# Tuning an antibody against a bacterial immunity protein

Our starting design is an antibody Fv that the predictions cannot place reliably on its target, immunity protein 35 of a polymorphic toxin system from Micromonosporaceae. All structures here, and all verdicts on binding, are computed rather than measured.

Target: MVSLDEARAAAERFLDLQVRPQHPYTVVILGEYVEDEGDAWLFPYNGTGYIERNDPTEMMLGNYPIRVLKETGAADFSEQ

Starting design: VH: EVTLKESGPALVKPTQTLTLTCTFSGFSFKRFYMAVGWIRQPPGKALEWLANIFYDDWTFYNPSLKNRLTISKDTSKNQVVLTMTNMDPVDTATYYCARVFDRYLKVWGQGTMVTVSS VL: DIQMTQSPSSLSASVGDRVTITCLASEDVGHSVAWYQQKPGKAPKLLIYAAEYLSSGVPSRFSGSGSGTDYTLTISSLQPEDFATYYCQQQLLVVVTFGGGTKVEIK

Predicted starting complex, target first:
């Protein structure tokens, strides 16, 4: 079983590998919107320009939250 | 498996309002960051984007058509609805809905043909 | 509006050929480019997103490249099932624009 802090670290690594290289702007996990799914955590994310300034050039539409399994720490996009 | 299906009339008269419904299966629209778009394709012609709607009701429209388009959702029915006013024969096309992932149209419905004719 | 000029409008090639399709954007679109395949009577299928990444389930003979205004879809070894029309798409901001399409015919 991984802790929430360990799960967040896994989600950050997943963002570095699978999301951030595709975007020229800063992408962050929305910590206050993290969800407990029972067997997993869901980590939503978006661009800081969208979150802080309502800037549509840094907005992602329909991106899947990162799902991290509590048992293993394995991360992937949710709802694939 | 995520799927989308378009429904609406096959025939519309000029000046009438078109209403199309996109129905999801395989997941709930209530999930965070869901986005759905509408795209049309006149016979033998290129794809043309119409509108996107985001989970929290942010909407974006093709600027050339924005005064004729309204997109909305009904999360209880897993549906997105598009209306297009003042239809004209040039609007004859196959209309698709699609699931938006980031800036890309990842999963498409099969499309529904709409003919605008007297 | 950002325009996407796609070329050629059509081409014929043999099975096994390397096929190249290009899109020229009217301004820098920052890798926010996708490629779609559409077979007659069917909905488009996403092939490539973010200019270069394969969508899941897409054969590795498809690849995307480019930057700035110039983007390319390549089929390294054309197969009979690749007979289709291909579209590029940009979404730098919130407006989506498609190219005019390239019809690929197998000789």
């Amino acid at each position: 079983m991984v802790s929430l802090d360990e799960a967040r670290a896994a989600a950050e690594r997943f963002l570095d590998l699978q999301v951030r290289p595709q975007h020229p702007y800063t992408v962050v996990i929305l910590g206050e919107y993290v969800e407990d799914e029972g067997d997993a955590w869901l980590f939503p994310y978006n661009g800081t320009g969208y979150i802080e300034r309502n800037d549509p050039t840094e907005m992602m539409l329909g991106n899947y939250p990162i799902r991290v399994l509590k048992e293993t720490g394995a991360a992937d996009f949710s709802e694939q | 498996e995520v799927t989308l299906k378009e429904s609406g009339p096959a025939l519309v008269k000029p000046t009438q309002t078109l209403t199309l419904t996109c129905t999801f299966s395989g997941f709930s629209f209530k999930r965070f960051y869901m986005a759905v778009g509408w795209i049309r394709q006149p016979p033998g012609k290129a794809l043309e984007w119409l509108a996107n709607i985001f989970y929290d009701d942010w909407t974006f429209y093709n600027p050339s058509l924005k005064n004729r388009l309204t997109i909305s959702k009904d999360t209880s029915k897993n549906q997105v609805v598009l209306t297009m006013t003042n239809m004209d024969p040039v609007d004859t096309a196959t209309y698709y809905c699609a699931r938006v992932f980031d800036r890309y149209l990842k999963v498409w419905g099969q499309g529904t043909m709409v003919t605008v004719s007297s | 509006d950002i325009q996407m000029t796609q070329s050629p409008s059509s081409l014929s090639a043999s099975v096994g050929d390397r096929v190249t399709i290009t899109c020229l954007a009217s301004e820098d679109v920052g890798h926010s480019v996708a490629w779609y395949q559409q077979k007659p009577g069917k909905a488009p299928k996403l092939l490539i997103y973010a200019a270069e990444y394969l969508s899941s389930g897409v054969p590795s003979r498809f690849s995307g490249s480019g930057s700035g205004t110039d983007y390319t879809l390549t089929i390294s070894s054309l197969q009979p099932e690749d007979f289709a029309t291909y579209y590029c798409q940009q979404q730098l901001l919130v407006v989506v624009t498609f190219g005019g399409g390239t019809k690929v015919e197998i000789k």

HC and LC mark the antibody's heavy and light chains, numbered sequentially along each chain. Each variant is built on the template, the best design so far.

## 1. HC D102→I

This mutation swaps an acidic CDR-H3 residue, whose contacts are unknown, for a branched hydrophobic one. Compared with the template, its predicted binding is worse. Neither design settles into place, so there are no contacts to explain why.

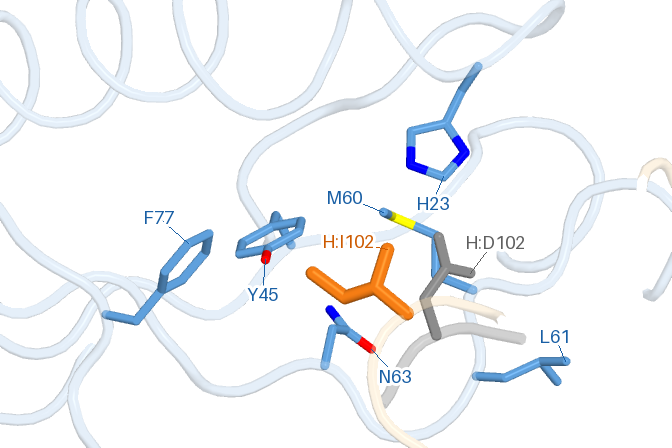
HC D102→I near target H23, M60 and L61, with the old side chain gray, the new one orange and target residues blue. In every panel, a dashed line is a polar contact in that particular model; some don't hold up in repeat predictions, and the text doesn't count them.

## 2. HC D56→M

Methionine replaces a CDR-H2 aspartate with no assignable partner. The modelled interaction keeps about the strength of the template. Placement is still uncertain, and the aspartate stays.

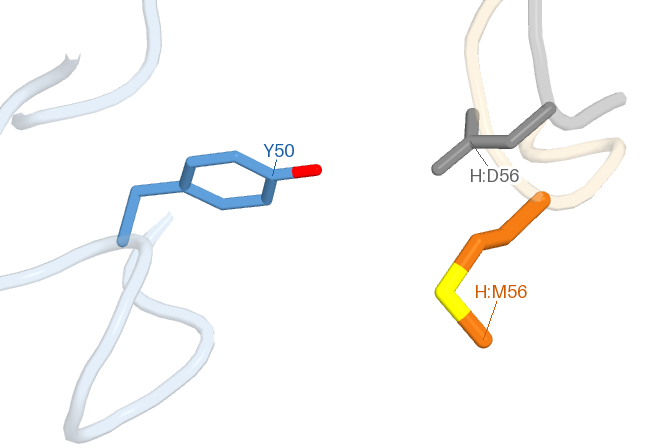
HC D56→M beside target Y50.

## 3. HC R31→Y/D102→Y

Two charged residues in CDR-H1 and CDR-H3, neither with known contacts, become tyrosines. This variant is predicted to be a weaker binder than the template. It finds no clear position, and neither mutation can be blamed alone.

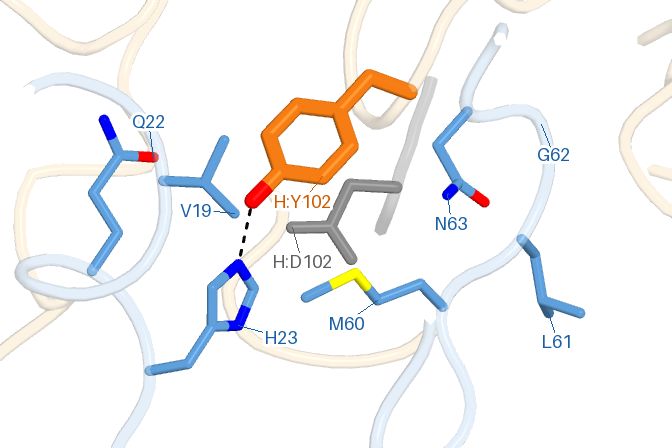
HC D102→Y near target Q22, H23 and M60.

## 4. HC V100→Y

This small CDR-H3 residue also has no defined contacts. If you make it tyrosine, predicted binding goes up sharply, and the variant becomes the template.

The antibody now has a defined pose, with HC Y100 against target L61. The larger ring probably gives that leucine a hydrophobic surface that valine cannot supply.

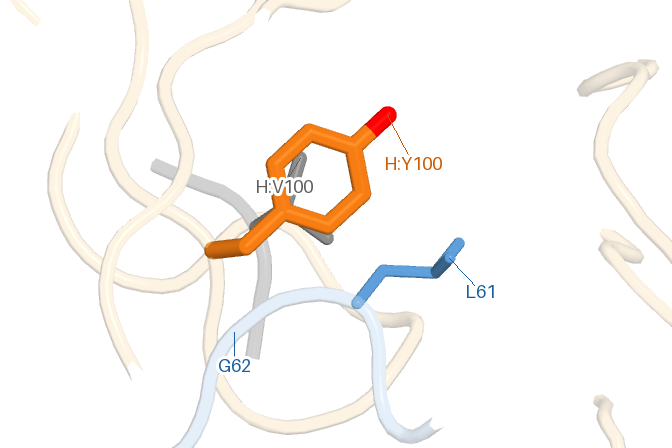
HC V100→Y with target L61 and G62.

## 5. LC G30→Y

Tyrosine replaces a CDR-L1 glycine that makes no consistent target contact. Set against the template, its computed binding is worse.

The ring only grazes target Q22, while heavy-chain contacts with target Y33, E35 and Y50 disappear. The bulk may shift the antibody for little return.

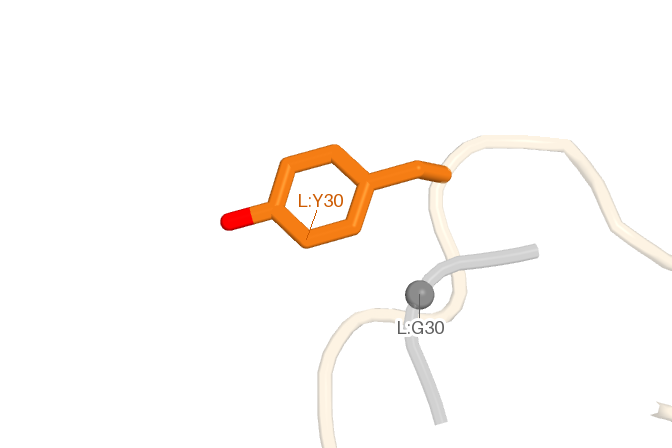
LC G30→Y, with no target residue close enough to draw.

## 6. HC Y33→F

In CDR-H1, HC Y33 hydrogen-bonds to target E35, rests against target P44, N63 and P65, and pairs backbones with that N63. Without the hydroxyl, the modelled interaction holds roughly the template's strength, so tyrosine stays.

Phenylalanine lies against target L30, N46 and Y50, and its backbone bonds to target G62. HC R31 takes over the salt bridge to target E35 from HC K30. The trades seem to cancel.

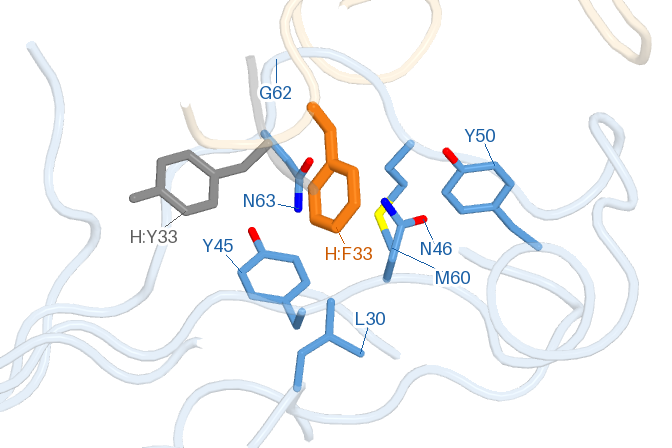
HC Y33→F among target L30, N46, Y50 and G62.

## 7. HC Y100→F/D102→N

HC Y100, which touches target L61, loses its hydroxyl. HC D102, which hydrogen-bonds to target H23, contacts target M60 and pairs backbones with target L61 and G62, loses its charge. The variant is predicted to be a far weaker binder than the template.

The defined pose is gone. Both mutations nearly preserve shape, suggesting that polar chemistry matters, though their effects cannot be separated.

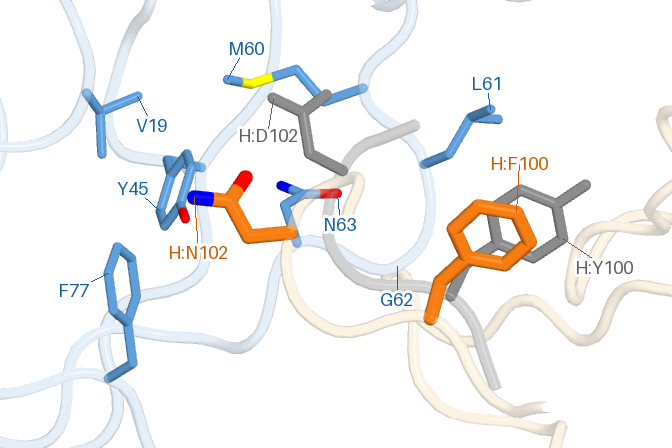
HC Y100→F/D102→N near target M60, L61 and G62.

## 8. HC D102→I

This mutation returns on a template where the aspartate engages target H23 and the M60 to G62 stretch. If you make it here, predicted binding goes down steeply.

Again the antibody has no reliable position. Isoleucine's side chain cannot hydrogen-bond to histidine, and its branching may disturb the neighboring backbone pairing.

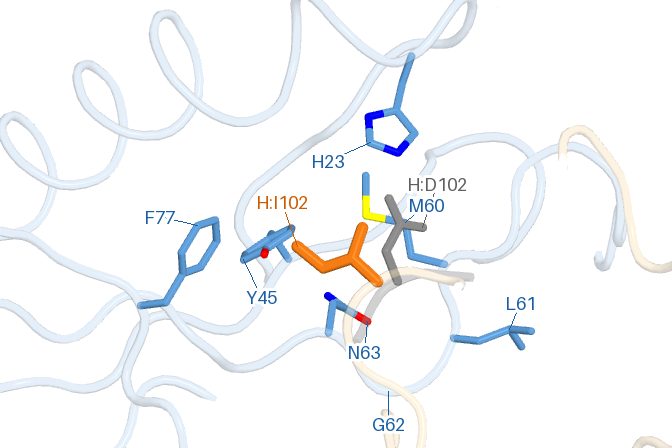
HC D102→I with target H23, M60, L61 and G62.

## 9. HC Y33→Q

Flexible, polar glutamine replaces the ring that meets target E35, P44, N63 and P65. Its computed binding is judged about equivalent to the template's, and it is not kept.

As with phenylalanine, the backbone bonds to target G62 and HC R31 pairs with target E35. These gains may offset the missing ring contacts.

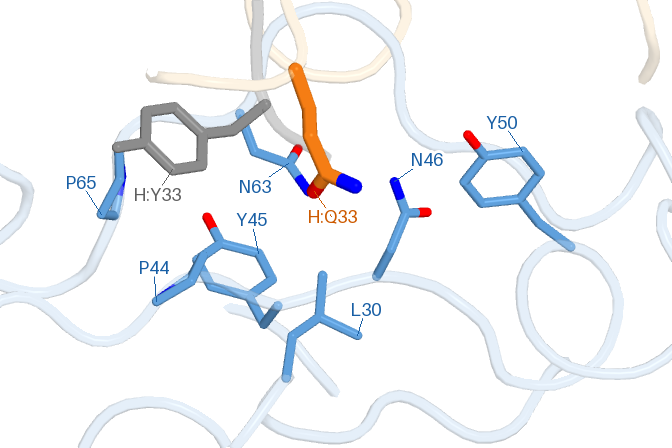
HC Y33→Q near target P44, N63 and P65.

## 10. HC D56→L

HC D56 hydrogen-bonds to target Y50 in the template. With leucine there, the modelled interaction loses strength.

Leucine finds no lasting partner, and CDR-H1 loses contacts with target Y33 and E35. The likely cause is removing an acceptor for the target tyrosine's hydroxyl.

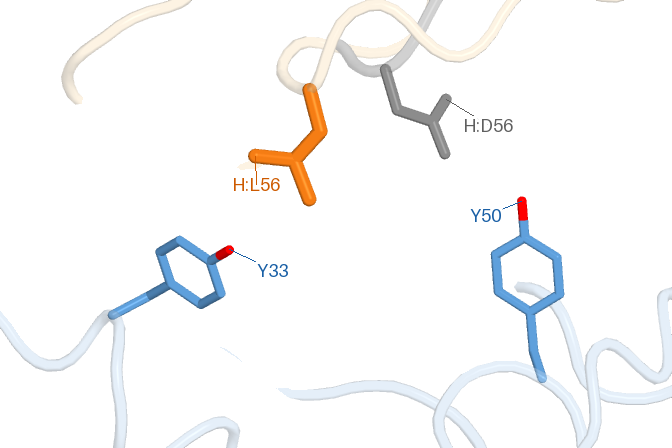
HC D56→L with target Y33 and Y50.

## 11. LC Y53→R

Arginine replaces a CDR-L2 tyrosine that leans on target Q22. The variant is predicted to bind much like the template, which stays unchanged.

Arginine keeps that contact and adds hydrogen bonds to target Q18 and the target L17 backbone. Such bonds may barely repay the cost of displacing water and fixing a flexible side chain.

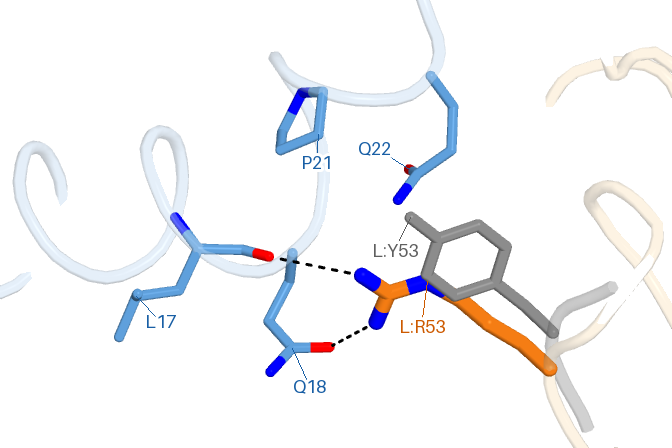
LC Y53→R beside target L17, Q18, P21 and Q22.

## 12. HC D56→M

Methionine is tried again, now that the aspartate bonds to target Y50. If you make this swap, predicted binding goes down.

Like leucine, methionine makes no steady contact, and HC Y55 also loses its bond to target Y50. A mutation that was neutral earlier now costs something, probably because there is an established interaction to break.

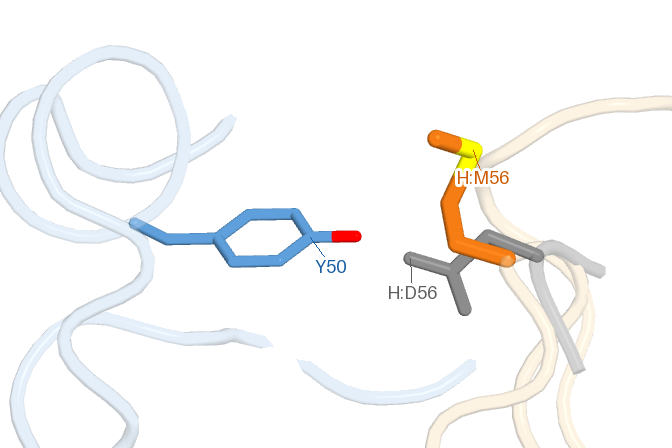
HC D56→M next to target Y50.

## 13. HC K30→N

Shorter, neutral asparagine replaces the CDR-H1 lysine that forms a salt bridge with target E35. Against the template, its predicted binding comes out worse.

Asparagine has no stable partner, and contacts with target Y33, Y50 and E79 also go. Some neutral variants lose the same bridge, so these wider losses may contribute.

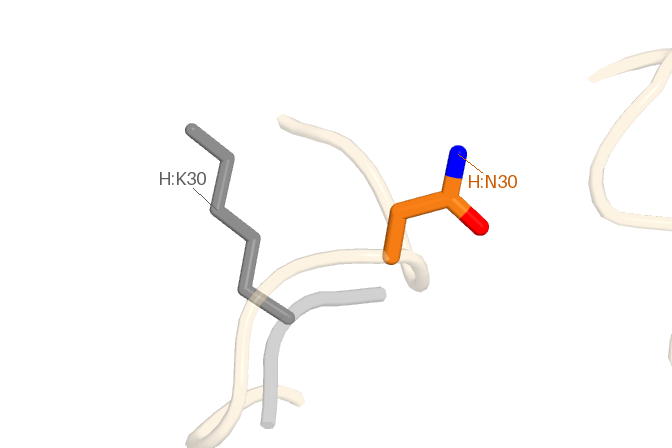
HC K30→N, with the old binder laid onto the new pose and no target residue close enough to draw.

## 14. HC R99→S

In CDR-H3, HC R99 hydrogen-bonds to the target N63 backbone and lies against target Y64. With serine, the computed interaction loses strength against the template.

Serine merely brushes target Y64, while HC F101 loses that same residue and HC D102 loses target M60. Arginine's reach apparently helps seat the loop.

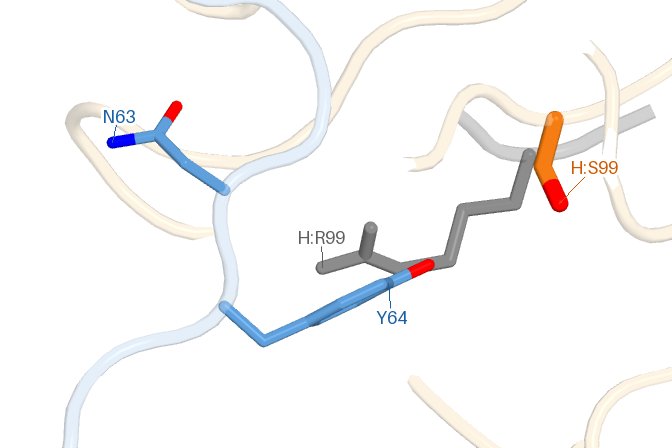
HC R99→S with target N63 and Y64.

## 15. HC R103→E

This mutation reverses the charge of a CDR-H3 arginine that hydrogen-bonds to the backbone of target P56, T57 and M59. The variant is expected to be a far weaker binder than the template.

Those bonds vanish, leaving the glutamate with a backbone pairing to target L61. Its side chain cannot donate hydrogen bonds to carbonyl oxygens as arginine does, which likely explains the drop.

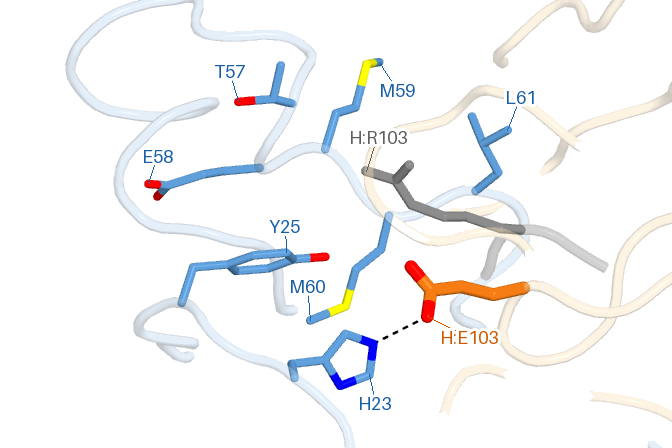
HC R103→E near target T57, E58, M59 and L61.

## 16. HC Y33→G

Glycine removes the whole side chain from the residue touching target E35, P44, N63 and P65. If you make this mutation, predicted binding goes up, giving a new template.

The backbone bond to target G62 and the bridge from HC R31 to target E35 appear, but phenylalanine and glutamine had both without benefit. Here HC R31 also reaches target Q80, and HC F32 meets target N46. Glycine's small size and flexibility may let its neighbors fit better.

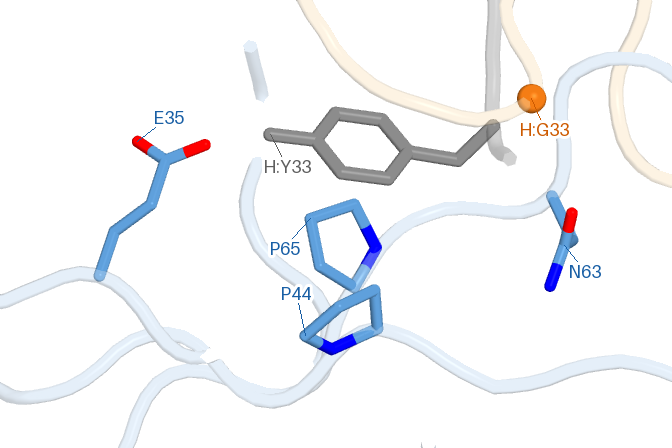
HC Y33→G with target E35, P44, N63 and P65.

## 17. HC F60→W/LC L93→S

HC F60 in CDR-H2 contacts target M59, and LC L93 in CDR-L3 contacts target T57. With tryptophan and serine in their places, the variant is predicted to be a stronger binder than the template, and both are kept.

Tryptophan spans target P56, M59 and L61, while serine only skims target P56 and T57. HC F32 gives up target N46, Y50 and I51. Broader hydrophobic coverage could explain the gain, but neither mutation is tested alone.

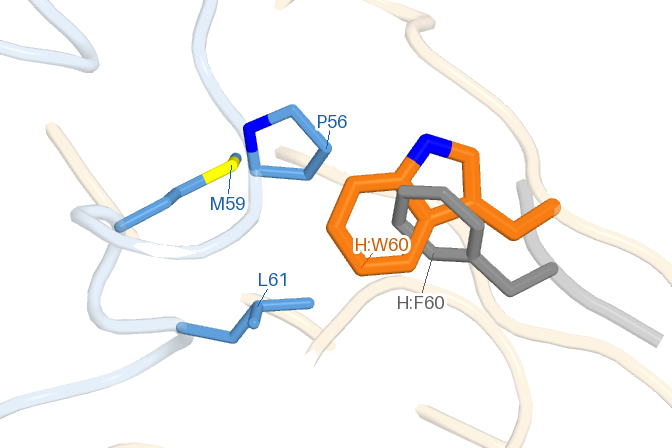
HC F60→W with target P56, M59 and L61.

## The resulting design

The best design carries HC Y33→G/F60→W/V100→Y and LC L93→S. Its predicted binding is far better than the starting design's, with moderate confidence in the modelled interface.

Final design: VH: EVTLKESGPALVKPTQTLTLTCTFSGFSFKRFGMAVGWIRQPPGKALEWLANIFYDDWTWYNPSLKNRLTISKDTSKNQVVLTMTNMDPVDTATYYCARYFDRYLKVWGQGTMVTVSS VL: DIQMTQSPSSLSASVGDRVTITCLASEDVGHSVAWYQQKPGKAPKLLIYAAEYLSSGVPSRFSGSGSGTDYTLTISSLQPEDFATYYCQQQLSVVVTFGGGTKVEIK

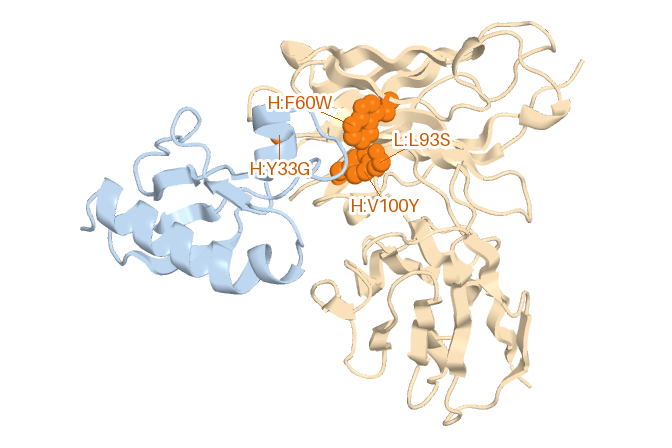
The final complex, with the target pale blue, the binder pale orange and side chains that differ from the start as orange spheres.

## What this target wants

The predictions favor a binder that grips the target loop from P56 to Y64 in two ways. Aromatic residues cover its side chains: HC Y100 on target L61, HC F54, W58 and W60 around target M59, and HC F101 on target Y64. Hydrogen bonds hold its backbone, calling for long donors at HC R99 and R103, and for aspartate at HC 102, which also bonds to target H23.

Around that core, the models favor glycine at HC 33 and a positive charge in CDR-H1, supplied in the final design by HC R31 facing target E35 and E37. They also prefer aspartate to a hydrophobic residue at HC 56.

They argue against making HC 102 hydrophobic, reversing the charge at HC 103, shortening HC K30 or R99 to a neutral residue, or adding bulk at LC 30. Extra hydrogen bonds from LC 53 bring no predicted gain.